# Fitting a minibinder to a bacterial four-helix bundle

The binder covers a helical surface on a bacterial four-helix bundle protein. Along this surface, small and hydrophobic side chains lie among lysines, with an exposed phenylalanine on a neighbouring helix. The 76-residue minibinder meets it with helix 2, helix 3 and the loop that joins them.

Target sequence: MSEVERLLVKSFDFSVRITELIKYLERENKSFPLSGRLLECAAGIGVCMKQAASAGSMSFETNQKALSYASEAEYLLELMEKTEYLTEKQSRPILGDCRGLMSAIAALNIKQKGKD

Starting binder sequence: SNVSGVPLPDLVEEARAIYERLVADGASLEEFSDAFARFFKRHGYLDDDVDPDDNPELKALLETYLRLSAAHQARQ

All structures and outcomes here are computer predictions, not measurements of binding. Each design is made by editing the reference, meaning the best design so far, and is compared with it. The starting binder is the first reference.

## Around the target's I110

Design 1: what does Y65I do in binder helix 3?

Result: Y65I comes out far behind in the prediction, and the reference stays. The tyrosine lies against the target's I110, whereas with isoleucine the binder cannot be placed on the target with confidence. Isoleucine is hydrophobic too, but it is shorter and branches close to the backbone, so it probably cannot replace the reach and flat face of the ring.

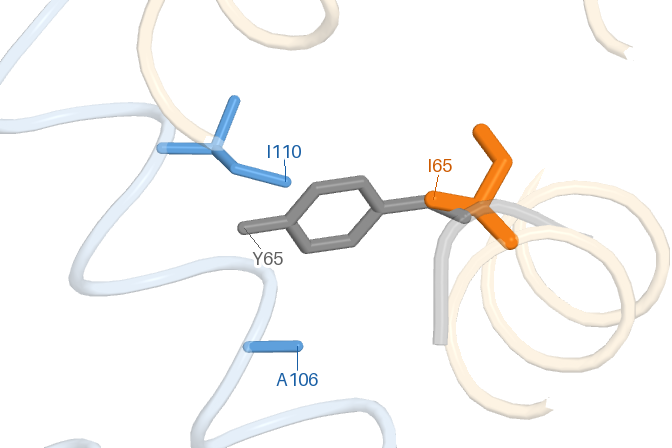
Y65I beside target A106 and I110, with the old side chain gray, the new one orange and target residues blue, as in all the close-ups. These views use one predicted model apiece and draw its polar contacts as dashes; only those that persist from model to model count as bonds in the text.

Design 2: how does E30K/F36Y/A37R fare in helix 2?

Result: The combination is predicted to be severely damaging and is dropped. Binder K30 keeps its contact with target F60 and reaches target D116, but loses the salt bridge to target K113. Y36, like the phenylalanine before it, only grazes target I110. Where A37 fitted against target I110 and K113, arginine hydrogen-bonds to the backbone of target N109, I110 and Q112. Binder S33 switches its hydrogen bond from K113 to N109. The new polar contacts seem a poor trade for the hold on K113, though no single edit can be blamed.

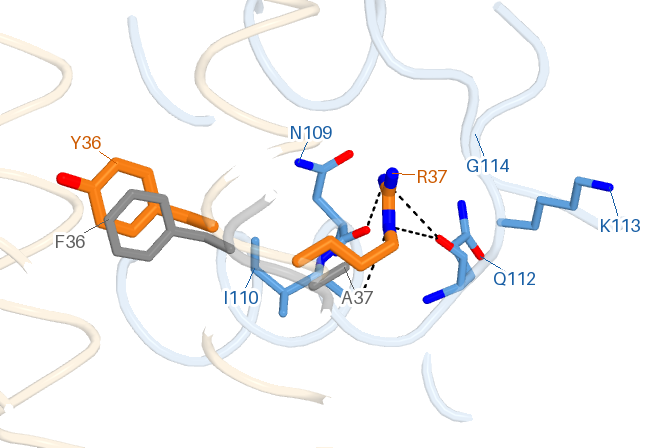
A37R and F36Y near target N109, I110, Q112, K113 and G114.

## The start of helix 3

Design 3: what follows from K59R?

Result: K59R is computed to be favorable and becomes the reference. The lysine hardly reaches target S103, while the arginine forms a hydrogen bond with it. The charge is the same, so the gain plausibly comes from arginine's longer side chain and broader hydrogen-bonding head. It comes despite the loss of a salt bridge between binder D51 and target R6.

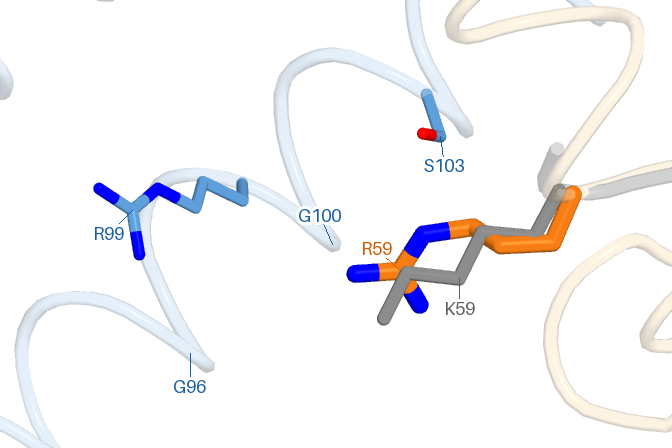
K59R with target G96, R99, G100 and S103.

Design 4: what happens next door with L58F?

Result: L58F comes out ahead in the prediction and joins K59R in the reference. The leucine has no lasting contact with the target, but the phenylalanine rests against target A107 and K111. The larger ring probably spans a gap, covering the alanine's methyl group and the hydrocarbon stem of the lysine.

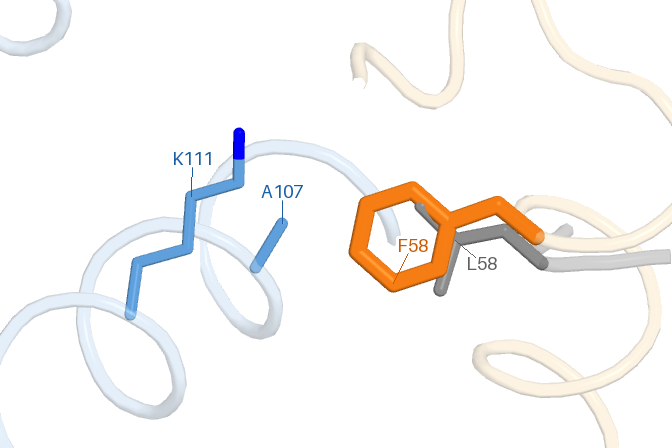
L58F beside target A107 and K111.

## The central helix faces and the connecting loop

Design 5: how does A37L fare in helix 2?

Result: The prediction puts A37L far behind, so alanine stays. Leucine keeps the contacts with target I110 and K113 and adds G114. Further along the helix, however, binder L29 and E30 leave target F60, and binder S33 loses its hydrogen bond to K113. A bulky residue here probably props helix 2 away from the target, which would also fit the arginine in design 2.

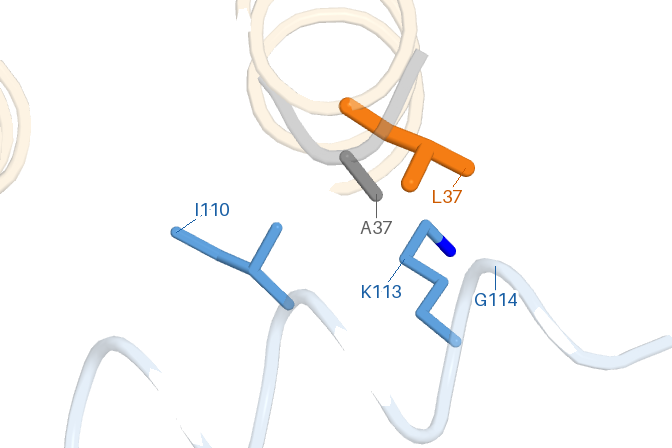
A37L against target I110, K113 and G114.

Design 6: what does L62I do in helix 3?

Result: L62I is predicted to be tolerated, with no clear gain, and is not kept. Both side chains sit against target S103, A106 and A107, and binder P52 picks up a contact with S103. This patch of small residues appears to accept either shape of a medium-sized hydrophobic group.

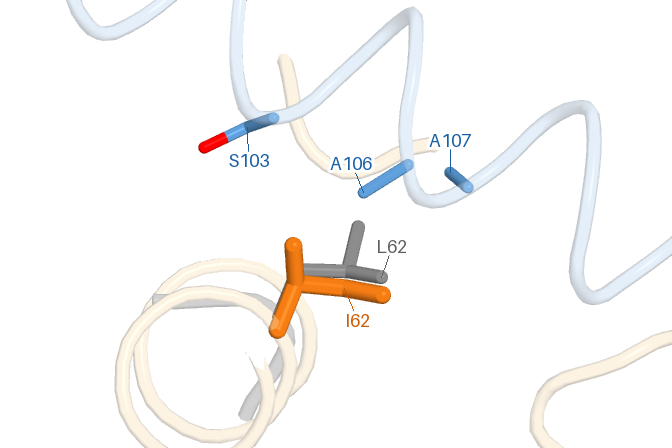
L62I over target S103, A106 and A107.

Design 7: what comes of F40Y/D48R/F58L?

Result: Together these edits are computed to be highly unfavorable, and they are discarded. No reliable bound arrangement emerges, so only the old contacts can guide us. F40Y adds a polar hydroxyl to a helix 2 ring that touches target I110. D48R puts positive charge in the loop, close to target K111. F58L undoes the favorable edit of design 4. Each is a plausible cost, but their shares are unknown.

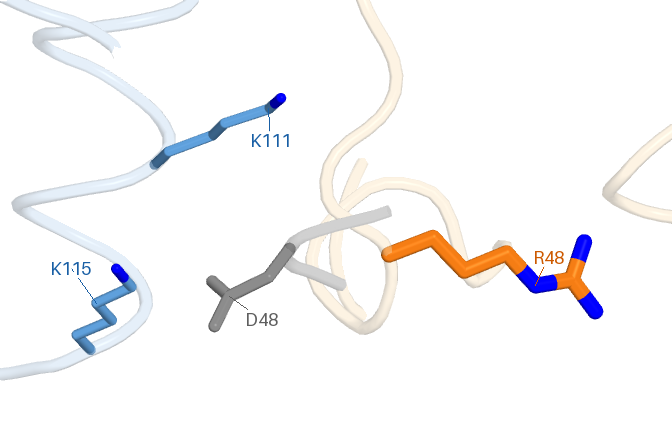
D48R near target K111 and K115.

Design 8: what is the effect of Y45D in the loop?

Result: Y45D is predicted to do heavy damage, and tyrosine stays. The tyrosine only brushes target K111, and the aspartate makes no persistent contact. The wider interface shifts: binder A37 leaves target I110, binder S33 trades target K113 for N109, and binder D48 moves near target E3 and R6. The ring may help hold the binder's own loop in shape, a job for which a small charged group is poorly suited.

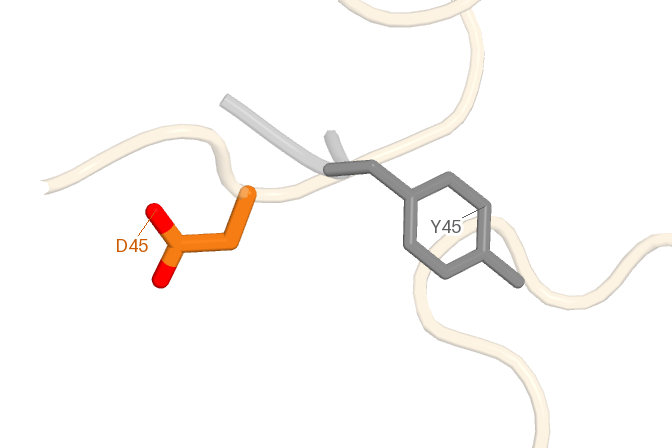
Y45D, with no target residue close enough to be drawn.

Design 9: how does D34E/L62D/L66I fare across helices 2 and 3?

Result: This set falls far behind in the prediction and is set aside. The model finds no convincing way to dock it. In the reference, binder D34 forms a salt bridge with target K113, L62 covers target S103, A106 and A107, and L66 meets target L67, M102 and A106. D34E and L66I preserve the chemistry while altering length or branching. L62D places a charge on a largely nonpolar patch and is the likeliest cause, although it is not tested alone.

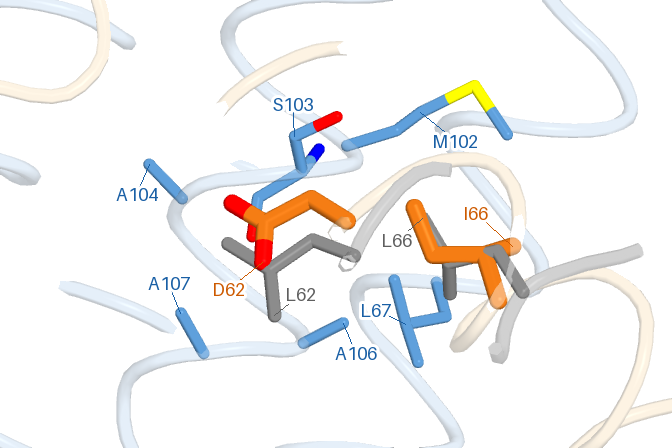
L66I and L62D with target L67, M102, S103, A106 and A107.

## Beside the target's F60 and I110

Design 10: what does E30Y do near the start of helix 2?

Result: E30Y is computed to be about neutral, and the reference is unchanged. Tyrosine stays against target F60 but gives up the glutamate's salt bridge to target K113, and binder L29 loses touch with F60. Either that salt bridge contributes little, or contact between the aromatic rings makes up for it.

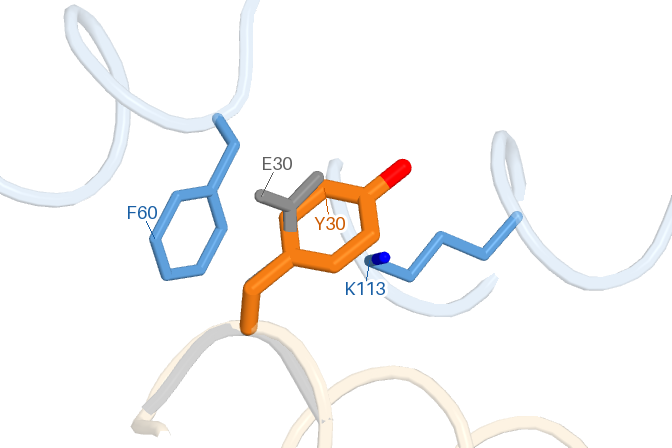
E30Y with target F60 and K113.

Design 11: what happens with Y65A in helix 3?

Result: Y65A is strongly unfavorable in the calculation and is not adopted. In this reference the tyrosine covers target A106 and I110, and alanine holds on to neither. Binder S33 again moves its hydrogen bond from target K113 to N109. Taken with Y65I, this suggests that the position needs a large ring to fill the space between binder and target.

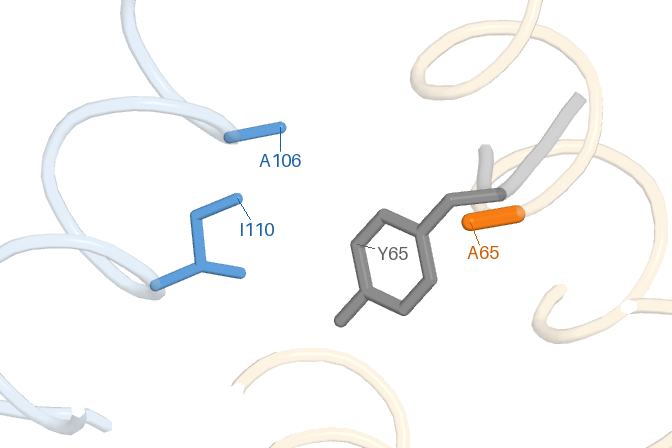
Y65A beside target A106 and I110.

## The binder's outer positions and the A106 patch

Design 12: what comes of L22A/D54T/T64L?

Result: The trio is predicted to be advantageous, and all three edits enter the reference. The positions lie in helix 1, the loop and helix 3, respectively, and none stays in contact with the target before or after. The one contact change brings binder E30 near the like-charged target E61, which does not explain a gain. An effect on the binder's own fold is possible, but no individual edit can be credited.

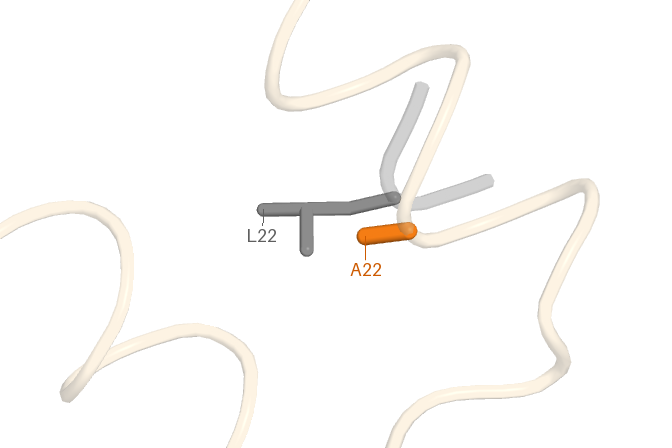
L22A, with no target residue near enough to show.

Design 13: how does E20R fare in helix 1?

Result: The prediction is essentially unchanged, and E20R is not carried forward. Neither glutamate nor arginine engages the target, which probably explains why even a charge reversal passes unnoticed.

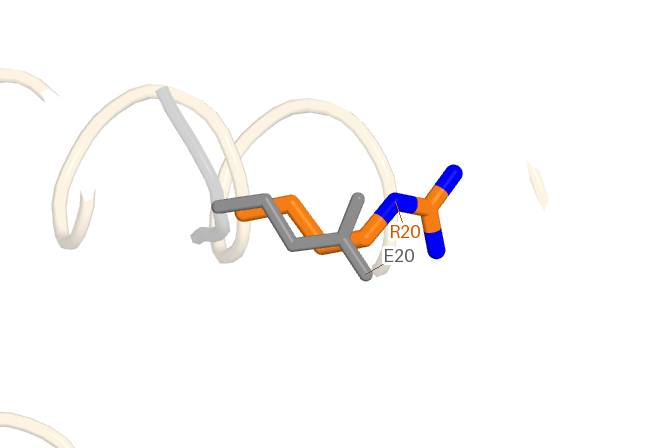
E20R, with no target residue within drawing range.

Design 14: what does L62I do in the updated reference?

Result: L62I again comes out level in the prediction, so leucine stays. The contacts with target S103, A106 and A107 persist. Binder R59 settles against S103 while binder A37 loses target I110, adjustments with no evident net effect.

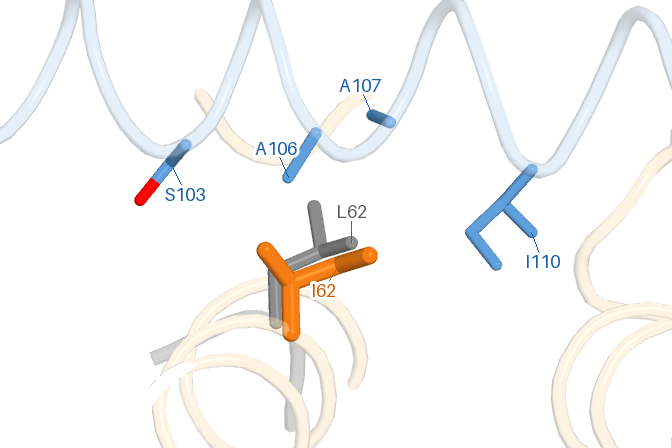
L62I with target S103, A106, A107 and I110.

Design 15: what follows from Y45F in the loop?

Result: Y45F is predicted to be tolerated but brings no advantage, and is left out. Both rings make only glancing contact with target K111. Set beside Y45D, this suggests that the ring matters and its hydroxyl is dispensable.

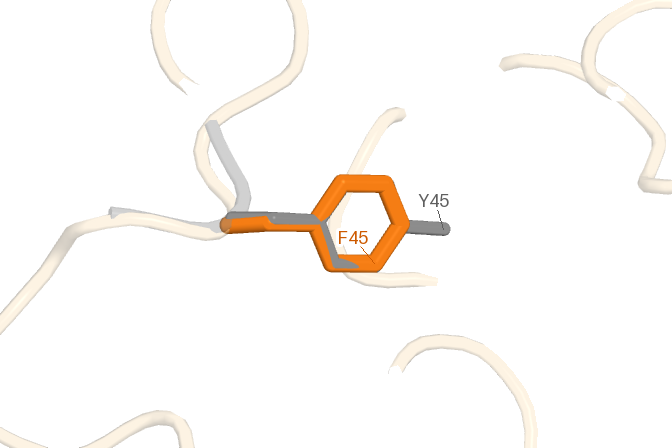
Y45F, with no target residue close enough to appear.

Design 16: what happens when E20R/Y45F/L62I are combined?

Result: The combination is computed to be on a par with the reference, which stands. Binder R20 remains clear of the target, F45 skims target K111, and I62 covers the same patch as leucine. Three individually neutral edits reveal no hidden benefit together.

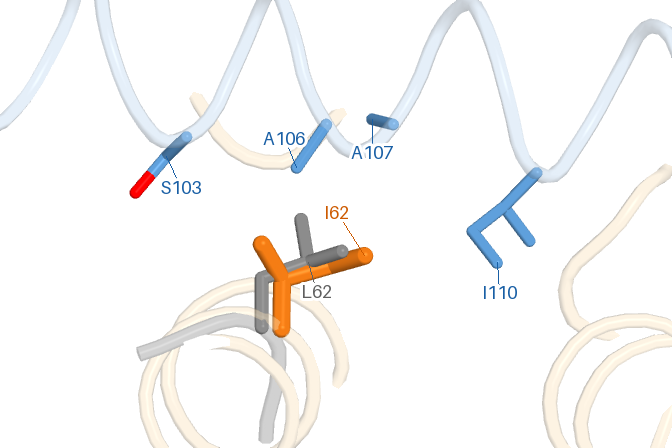
L62I in the combined design, beside target S103, A106, A107 and I110.

## The polar edge of helix 2 and the face of helix 3

Design 17: how does E30M/S33V/K41I fare?

Result: These edits are predicted to be very damaging and are not kept. All three replace polar groups with hydrophobic ones. Binder M30 still touches target F60, V33 meets target F60 and K113, and I41 lies against target G114. Gone are the salt bridges from binder positions 30 and 34 to K113, the hydrogen bond from S33 to K113, and the one from K41 to the G114 backbone. Binder A37 also leaves target I110. Nonpolar contact apparently cannot replace this network. Since E30Y loses its salt bridge at no clear cost, the other losses may matter more.

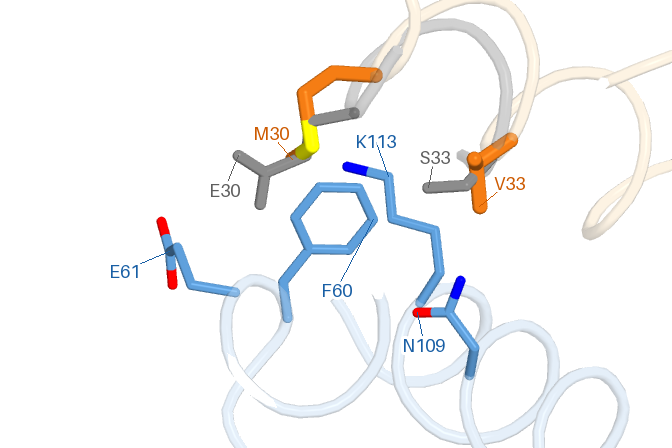
S33V and E30M near target F60, E61, N109 and K113.

Design 18: what does L62Y do in helix 3?

Result: L62Y ends up far behind in the prediction, and leucine is retained. The leucine fits against target S103, A106 and A107, but with tyrosine the modelled complex becomes too uncertain to describe. Given that isoleucine is accepted, the ring is probably too large for the space over these small residues.

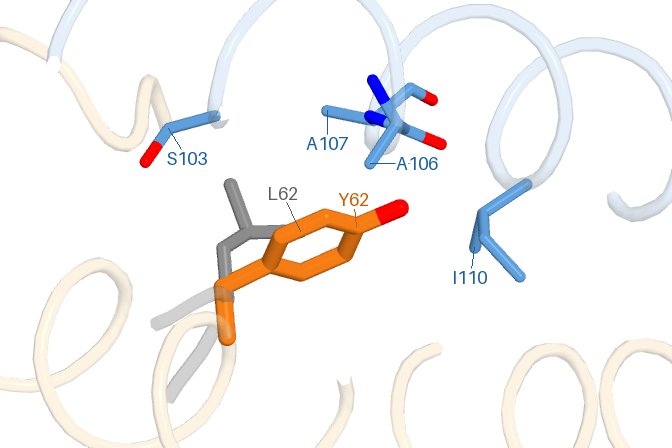
L62Y with target S103, A106, A107 and I110.

## What this target wants from a binder

The best design overall is design 12, which carries L22A/D54T/L58F/K59R/T64L. It comes out far ahead of the starting binder in the prediction, and its interface is modelled with confidence.

Final binder sequence: SNVSGVPLPDLVEEARAIYERAVADGASLEEFSDAFARFFKRHGYLDDDVDPDTNPEFRALLELYLRLSAAHQARQ

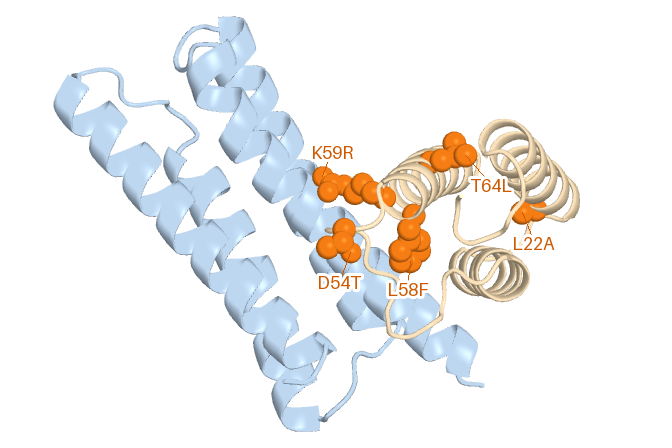
The whole final complex, with the target pale blue, the binder pale orange and the side chains that differ from the start as orange spheres.

The predictions favor a closely fitted hydrophobic centre over target A106, A107 and I110. On the binder, that means large aromatic rings at 58 and 65, leucine or isoleucine at 62, and a small alanine at 37. Binder F40, L46 and L66 extend this surface, although none is edited alone. An aromatic ring at binder position 45 is also favored, probably to support the loop.

Around that centre, the predictions favor polar partners: binder R59 for target S103, and binder S33 and D34 for target K113. The S33 hydrogen bond is lost in several designs that fall far behind, though this may be a symptom of a shifted helix. In the final model, binder K41 also bonds to the target's G114 backbone, and binder D53 pairs with target K10. Binder positions 20 and 30 allow some freedom.

The predictions argue against bulk at binder position 37, tyrosine at 62, smaller side chains at 65 and aspartate at 45. With less certainty, because the edits come in groups, they also disfavor a charge at 62 and an all-hydrophobic edge on helix 2.